The nanobody covered a largely helical surface of a GlcG/HbpS family heme-binding protein from Pseudomonadota. One helix near the target's N-terminus presented mostly small side chains, while another near its C-terminus mixed leucines with charged residues. All structures described here, and every gain, loss or lack of change, were estimated by computation and not measured.

Target sequence: MTLELASQLASQAIATCTAAGFNVSVVVDDRAGQERVASRSDMAGPHTLVAAREKAYTSASSRVSTQALGERSRAPGGPAYLTYIPGFLLLGGGVPVNAGGEVIGAIGVAGAPSGLQDERCALTAIELLKDKISPGNSH

Starting nanobody (VHH) sequence: DVQLQASGGGSVQAGGSLRLSCVASQNISDFFVMGWYRQVPGSQRERVALIANTATKYAGSVEGRFTISRDNAKNSIYLQMNNLKPEDSAVYYCRAFTRNVYWGQGTQVTVSS

Predicted complex (target, then binder):
């Protein structure tokens, strides 16, 4: 996860959410959960930046979307204790970034009315930048 | 399930134009990204053009010649292909992306010199 790619991902995710009428924060982490970019749109609420950081950190650590991990944690026999890990947030909007089958980092989005809408902004950004994430292989 | 129906392929001479259409079985605003891909036999499918609510993206080889567009009322996307070259000959596929990927059936484009 380079700074250039992380900046493009954050910018695209903010643009996607803004076009849908949502004021969000976006954080992009590398594979080690280290923050490359933190961006807060002008009208995003103060809690959105912290939430975006926790969603990115959770997804980088687990290699799973925060939506899917949240669903697993609430399922019968699932790892409900994950909600107690400091810095974790099991709300939709955190998504791993994958290059050629390897997770290279994660993106977290917060500030839309739902975690699914936050996640849509993240997934749209990844899809639009797929050629920069995985050059020469778009499949 | 989501169904995508591509049409508008055909044969043209170099320098000619074609317009591809793709009709979805559901509201296309539900898709995160839609696009056109093409494949020459023996090669992988390559990305030609993408459209989302915020952006369009083009392969460098088609930029300035091809235009992707969207009509939500008709549940359709289009690819206007101008100044066609023999290198543009391929089977063209419509693709829709959400959490899943959906493909249409291909439409053949053949450009003769």
């Amino acid at each position: 996860m380079t700074l250039e790619l992380a900046s493009q991902l954050a910018s695209q995710a903010i643009a996607t959410c803004t076009a849908a009428g949502f004021n969000v924060s976006v954080v992009v982490d590398d594979r080690a959960g280290q923050e490359r970019v933190a961006s807060r749109s002008d009208m995003a609420g103060p809690h959105t930046l912290v939430a975006a950081r926790e969603k990115a950190y959770t997804s980088a650590s687990s290699r799973v979307s925060t939506q899917a991990l949240g669903e697993r944690s609430r399922a019968p026999g699932g790892p409900a204790y994950l909600t107690y890990i400091p810095g974790f947030l099991l709300l939709g909007g955190g998504v791993p970034v994958n290059a050629g089958g390897e997770v290279i980092g994660a993106i977290g989005v917060a500030g839309a009315p739902s975690g699914l809408q936050d996640e849509r902004c993240a997934l749209t950004a990844i899809e639009l930048l797929k050629d920069k994430i995985s050059p020469g292989n778009s499949h | 399930d989501v169904q995508l129906q591509a049409s508008g392929g055909g044969s043209v001479q170099a320098g000619g134009s074609l317009r591809l259409s793709c009709v979805a079985s559901q509201n296309i605003s539900d898709f995160f990204v839609m696009g056109w891909y093409r494949q020459v036999p023996g090669s992988q499918r390559e990305r030609v053009a993408l459209i989302a609510n915020t952006a369009t993206k083009y392969a460098g080889s088609v930029e300035g010649r091809f235009t992707i567009s969207r009509d939500n009322a008709k549940n359709s996307i289009y690819l206007q292909m101008n100044n066609l070259k023999p290198e543009d000959s391929a089977v063209y596929y419509c693709r829709a992306f959400t959490r899943n990927v959906y493909w249409g059936q291909g439409t053949q484009v053949t450009v003769s010199s």

Residues are numbered sequentially along each chain, without an antibody numbering scheme. In the starting model, CDR1 lay along the target's C-terminal helix from Arg120 to Leu128, and CDR2 reached from Leu128 across to Gln12 and Thr16. Three nanobody arginines, Arg47, Arg95 and Arg99, formed salt bridges with target Asp131, Glu127 and Glu119, respectively. Each mutant was built from and compared with the template, meaning the best design up to that point.

The Ser29Tyr/Asn53Tyr mutant altered CDR1 and CDR2. Ser29 had hydrogen-bonded through its backbone to target Arg120, whereas Asn53 had no stable partner. Predicted binding was essentially unchanged, and the template was retained. Tyr29 kept the backbone bond, which needs no particular side chain. Tyr53 lay against target Thr16, Ala19, Ala20 and Arg120 and hydrogen-bonded to the last, but these added contacts brought the pair no net benefit.

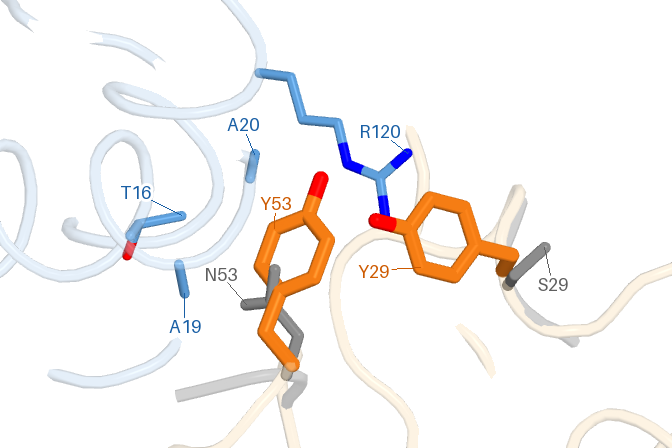
Asn53Tyr and Ser29Tyr near target Thr16, Ala19, Ala20 and Arg120, with old side chains in gray, new ones in orange and target residues in blue. Dashes in these pictures mark polar contacts in a single prediction; the text counts only contacts that most of the models share.

Thr54Asn/Lys57Leu replaced two CDR2 residues. Thr54 had hydrogen-bonded to target Gln12 and touched Thr16, and Lys57 had rested against Leu128. The modelled interface deteriorated sharply, and the mutant was discarded. No reliable binding orientation emerged, so new contacts could not be assigned. Asparagine may have fitted poorly against the N-terminal helix, or leucine may have been a poor replacement for a long, positive side chain near target Asp131.

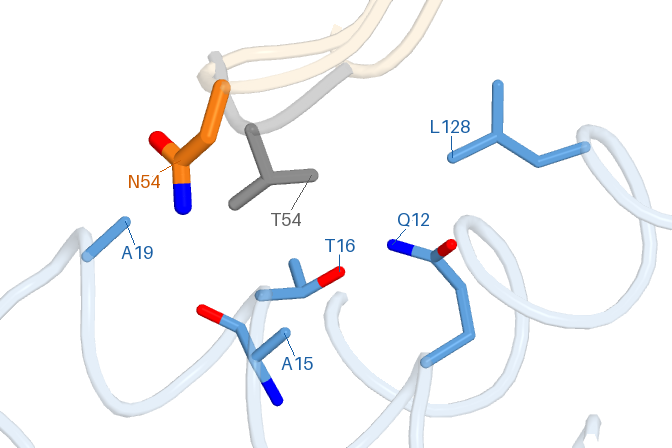
Thr54Asn, overlaid on the template's pose, with target Gln12, Ala15, Thr16, Ala19 and Leu128.

In Ala52His/Phe97Thr, the substituted residues were a CDR2 alanine touching target Leu128 and a CDR3 phenylalanine covering Leu123 and Glu127. This mutant ranked far lower and was also dropped. Its placement on the target was too uncertain to interpret. Plausibly, histidine was too bulky for the space beside Leu128, or threonine supplied too little nonpolar surface in place of the ring.

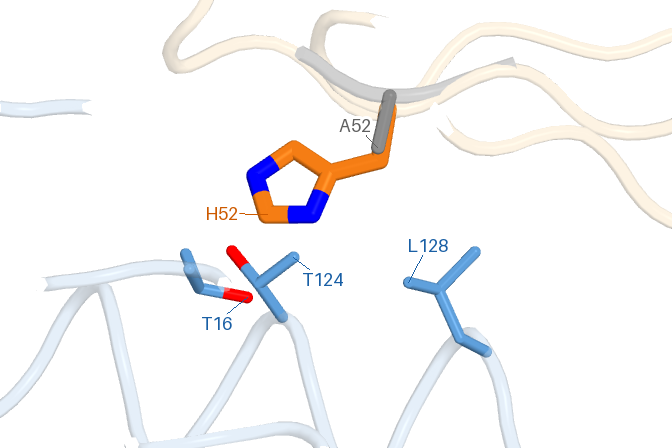
Ala52His, superimposed on the template's pose, with target Thr16, Thr124 and Leu128.

Phe32Tyr/Ala52Ser added a hydroxyl group at each of two positions. Phe32, in CDR1, had lain against target Arg120 and Leu123, and Ala52 against Leu128. The modelled interaction got stronger, and this mutant became the template. Both new residues kept their predecessors' partners, while nanobody Arg99 gained close contact with its salt-bridge partner, Glu119. Neither hydroxyl made an identified hydrogen bond to the target, so the gain may have reflected a subtle adjustment of fit that could not be assigned to either substitution.

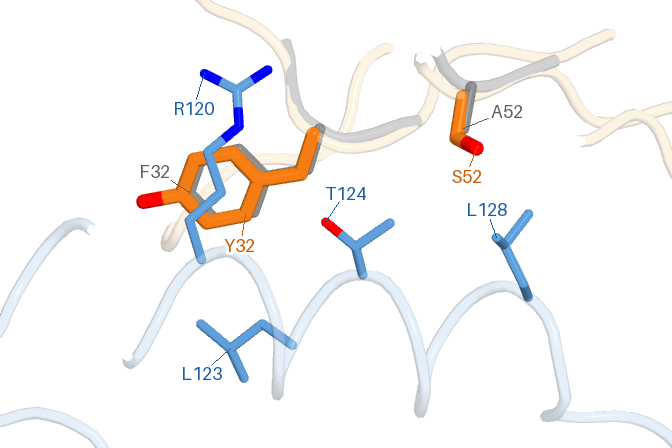
Phe32Tyr and Ala52Ser with target Arg120, Leu123, Thr124 and Leu128.

Tyr32Ile/Asn53Ser removed the ring lying on target Arg120 and Leu123 and shortened a residue that only grazed Thr16, Ala19 and Ala20. Predicted binding was much weaker, leaving the template in place. The complex could not be modelled with confidence. Because Asn53 had made so little contact, the likelier cause was isoleucine, whose branching close to the backbone gives it a very different shape from a flat ring.

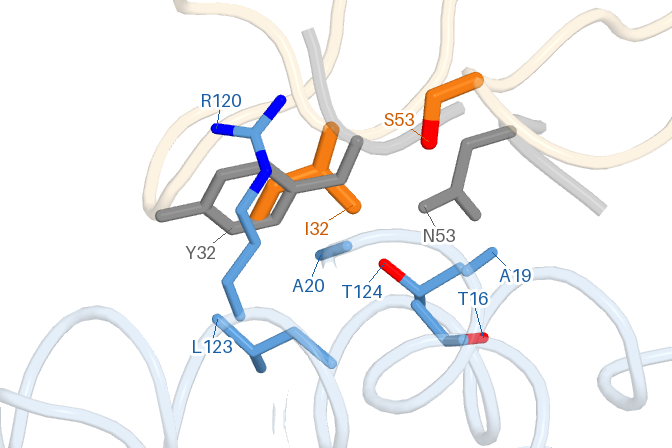
Tyr32Ile and Asn53Ser with target Thr16, Ala19, Ala20, Arg120, Leu123 and Thr124.

Arg95Phe/Phe97Leu changed two CDR3 residues around target Glu127. Arg95 had formed a salt bridge with it, and Phe97 had touched both it and Leu123. The mutant ranked about level with the template and was not adopted. Phe95 lay against Glu127 and reached His139 in the target's tail, while Leu97 retained only the Glu127 contact. The salt bridge therefore appeared replaceable, perhaps because the new ring's contacts offset what was lost.

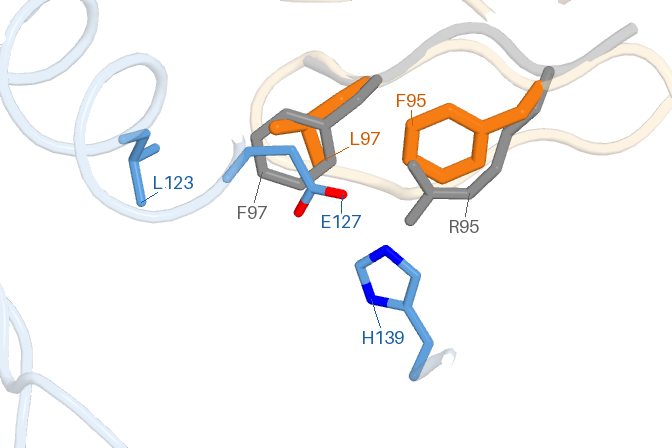
Phe97Leu and Arg95Phe with target Leu123, Glu127 and His139.

Tyr32Asp/Arg95Lys placed an acid where the ring had met target Arg120 and Leu123, and exchanged the basic residue paired with Glu127. The combination was expected to hurt severely and was rejected. Lys95 preserved its salt bridge, and Asp32 formed a new one with Arg120 and touched Thr124. However, the Leu123 contact disappeared, as did the backbone bonds from nanobody Ser29 and Phe31 to Arg120 and the contact of Val33 with target Thr124. A charge pair apparently could not replace the ring's role in seating CDR1.

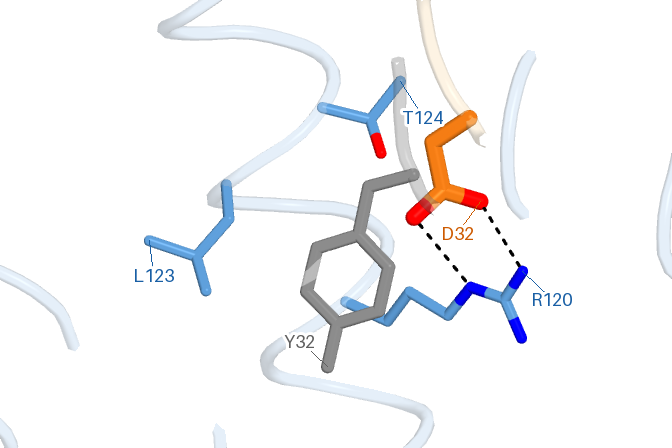
Tyr32Asp with target Arg120, Leu123 and Thr124.

Met34Leu/Asn53Ile involved a CDR1 methionine with no consistent target contact and the asparagine at the margin of target Thr16, Ala19 and Ala20. The modelled interface improved, and both substitutions were carried forward. Leu34 still made no steady contact, but Ile53 settled against Thr16 and Ala19, whose methyl groups suit an aliphatic partner. Nanobody Thr54 gained contact with target Ala15, and Lys57 bonded to the Leu128 backbone, although Arg47 lost contact with Lys130 and Leu50 with Leu128. Isoleucine offered the more direct explanation, but an internal effect of Leu34 could not be excluded.

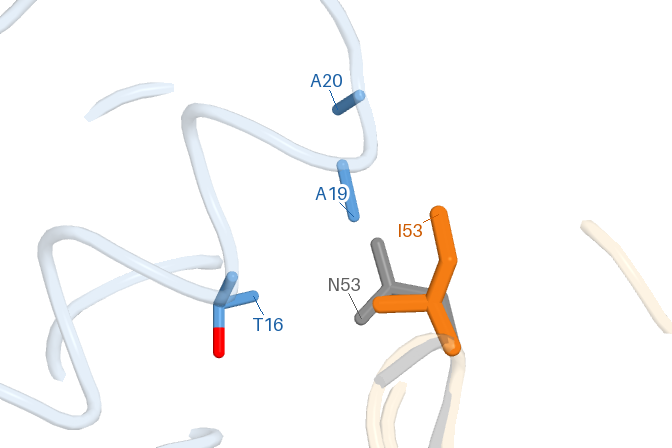
Asn53Ile with target Thr16, Ala19 and Ala20.

In Tyr32Thr/Thr98Leu, the tyrosine on target Arg120 and Leu123 was exchanged along with a CDR3 threonine that lacked a stable partner. The modelled interaction became far weaker, so the template stood. Leu98 reached Arg120, but Thr32 no longer engaged the target, and both CDR1 backbone bonds to Arg120 were lost. Threonine was probably too short to fill the ring's place, though Leu98 may also have disturbed the arginine.

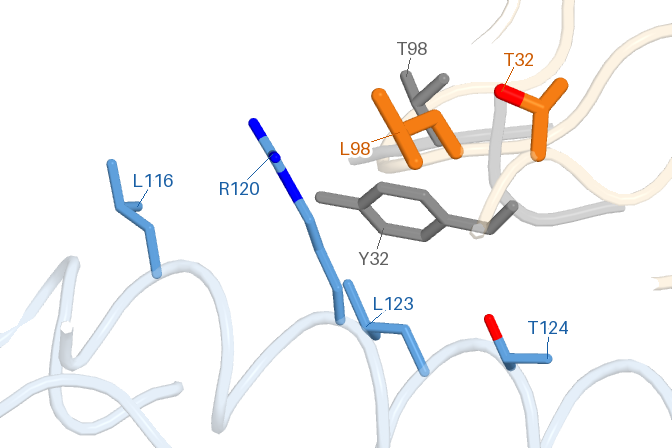
Tyr32Thr and Thr98Leu with target Leu116, Arg120, Leu123 and Thr124.

Ser52Thr/Phe97Tyr added a methyl group to the serine beside target Leu128 and a hydroxyl to the ring on Leu123 and Glu127. The mutant ranked much lower and was set aside. Thr52 touched Thr124 as well as Leu128, while nanobody Val33 lost its Leu128 contact, suggesting crowding at a tight site. Tyr97 kept only Glu127. The same loss of Leu123 had been tolerated with Leu97, which pointed toward position 52 without clearing the tyrosine.

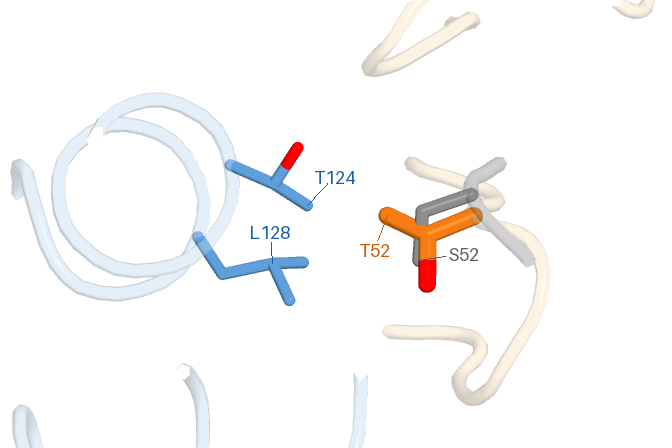
Ser52Thr with target Thr124 and Leu128.

Ser29Glu/Thr54Ala changed the serine whose backbone bonded to target Arg120 and the threonine that bonded to Gln12 and touched Ala15. Predicted binding was stronger, and the mutant took over as template. Glu29 kept the backbone bond without forming a salt bridge, and Ala54 kept Ala15 while giving up Gln12. Nanobody Leu50 regained target Leu128, whereas Lys57 lost its bond to that residue's backbone and Arg99 lost contact with Leu116. The contacts did not clearly explain the gain. A smaller residue may have let CDR2 sit more comfortably, or glutamate may have been attracted to Arg120 from a distance.

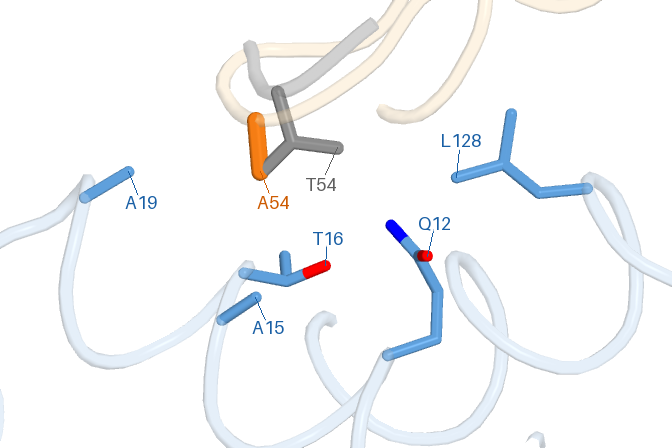
Thr54Ala with target Gln12, Ala15, Thr16, Ala19 and Leu128.

Phe31Tyr/Ser52Asp altered the other CDR1 residue with a backbone bond to target Arg120, together with the serine against Leu128. A large deterioration of the modelled interface ruled this mutant out. No dependable docked arrangement was obtained. Aspartate was the more suspect substitution, since it would put a charge against a leucine at a position where histidine and threonine had also accompanied heavy losses.

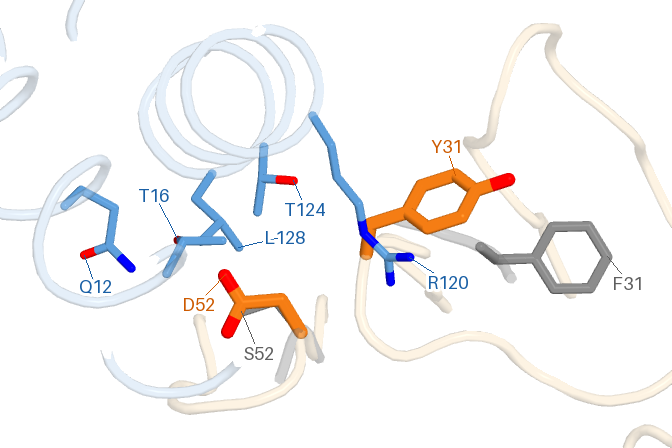
Ser52Asp and Phe31Tyr, overlaid on the template's pose, with target Gln12, Thr16, Arg120, Thr124 and Leu128.

Tyr32Trp/Ala55Leu enlarged both the ring on target Arg120 and Leu123 and a CDR2 alanine that just brushed Gln12 and Leu128. Predicted binding was far weaker, and neither substitution was kept. Trp32 retained both partners, Leu55 met Leu128, and nanobody Arg47 and Lys57 bonded to the Leu128 backbone. Yet both CDR1 backbone bonds to Arg120 vanished, along with the contact between nanobody Val33 and target Thr124. The added bulk may have levered CDR1 away from the helix.

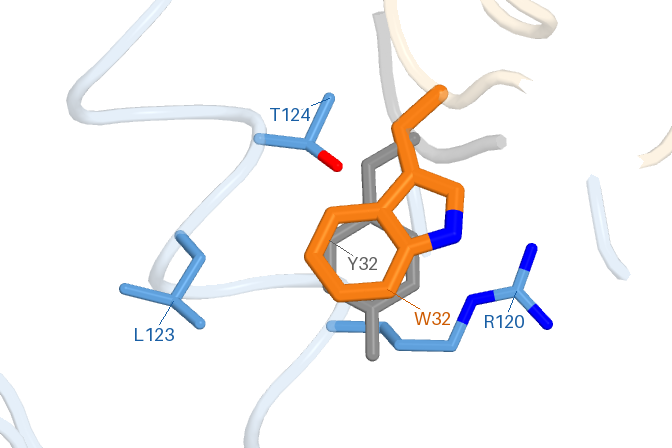
Tyr32Trp with target Arg120, Leu123 and Thr124.

Val33Asp/Arg99Gln replaced a CDR1 valine nestled among target Thr124, Glu127 and Leu128, and the CDR3 arginine paired with Glu119. The mutant ranked lower and was not taken forward. Asp33 hydrogen-bonded to Thr124 but lost the other two partners, and Gln99 merely skimmed Leu116 and Arg120. The nanobody shifted: its Tyr32 left target Leu123 for Thr16 and Ala20, its Tyr37 bonded to Glu127, and the CDR1 backbone bonds broke. An acid beside Glu127 and Leu128 was probably unfavorable, and the missing salt bridge may have added to the cost.

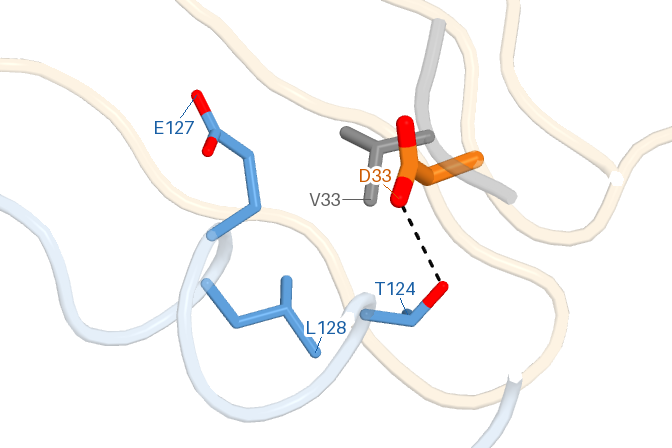
Val33Asp with target Thr124, Glu127 and Leu128.

Tyr32Leu/Lys57Arg exchanged the ring on target Arg120 and Leu123 and the lysine against Leu128. The modelled interaction was about as strong as before, and the template remained. Leu32 kept both partners, but the CDR1 backbone bonds were lost, and nanobody Arg99 replaced Phe97 against Leu123. Arg57 touched target Leu128 and Leu129, bonded to the Leu128 backbone and formed a salt bridge with Asp131, though it also approached the like-charged Lys132. Gains at position 57 may have balanced losses in CDR1, so leucine alone was not shown to be neutral.

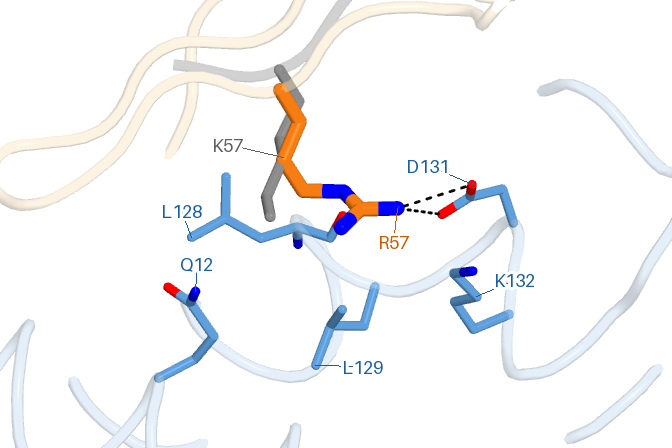
Lys57Arg with target Gln12, Leu128, Leu129, Asp131 and Lys132.

The best design overall was Ser29Glu/Phe32Tyr/Met34Leu/Ala52Ser/Asn53Ile/Thr54Ala. It ranked far higher than the starting nanobody, and its interface was predicted with confidence.

Final sequence: DVQLQASGGGSVQAGGSLRLSCVASQNIEDFYVLGWYRQVPGSQRERVALISIAATKYAGSVEGRFTISRDNAKNSIYLQMNNLKPEDSAVYYCRAFTRNVYWGQGTQVTVSS

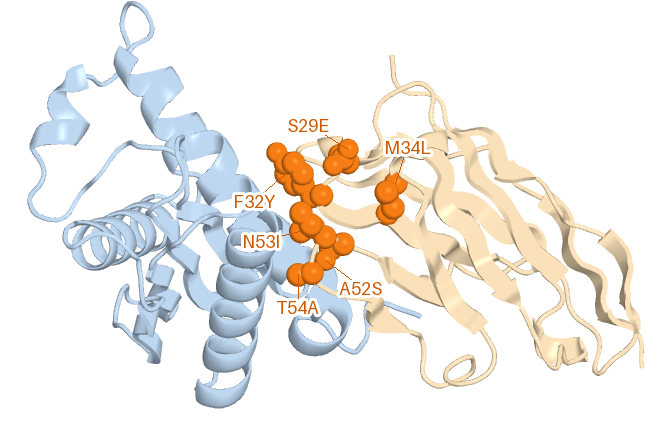
The final complex, with the target in pale blue, the nanobody in pale orange and side chains that differ from the start as orange spheres.

Because substitutions came in pairs, preferences at single positions remained inferences. The predictions favored a CDR1 seated closely on the target's C-terminal helix, with the backbone at nanobody positions 29 and 31 bonded to Arg120, a tyrosine-sized ring at 32 over Arg120 and Leu123, and valine at 33 against Thr124, Glu127 and Leu128. In CDR2, they favored a very small residue at 52 beside target Leu128, isoleucine at 53 on Thr16, Ala19 and Ala20, and alanine at 54 against Ala15. Lysine or arginine suited position 57, and a hydrophobic residue suited 97. Nanobody Arg47, Arg95 and Arg99 matched the target's acidic residues, although the Arg95 salt bridge appeared dispensable.

The predictions disfavored short or β-branched residues and tryptophan at nanobody position 32, anything larger than serine at 52, and aspartate at 32, 33 or 52. Extra contacts or charge pairs tended not to help when they came at the expense of CDR1's fit against the helix.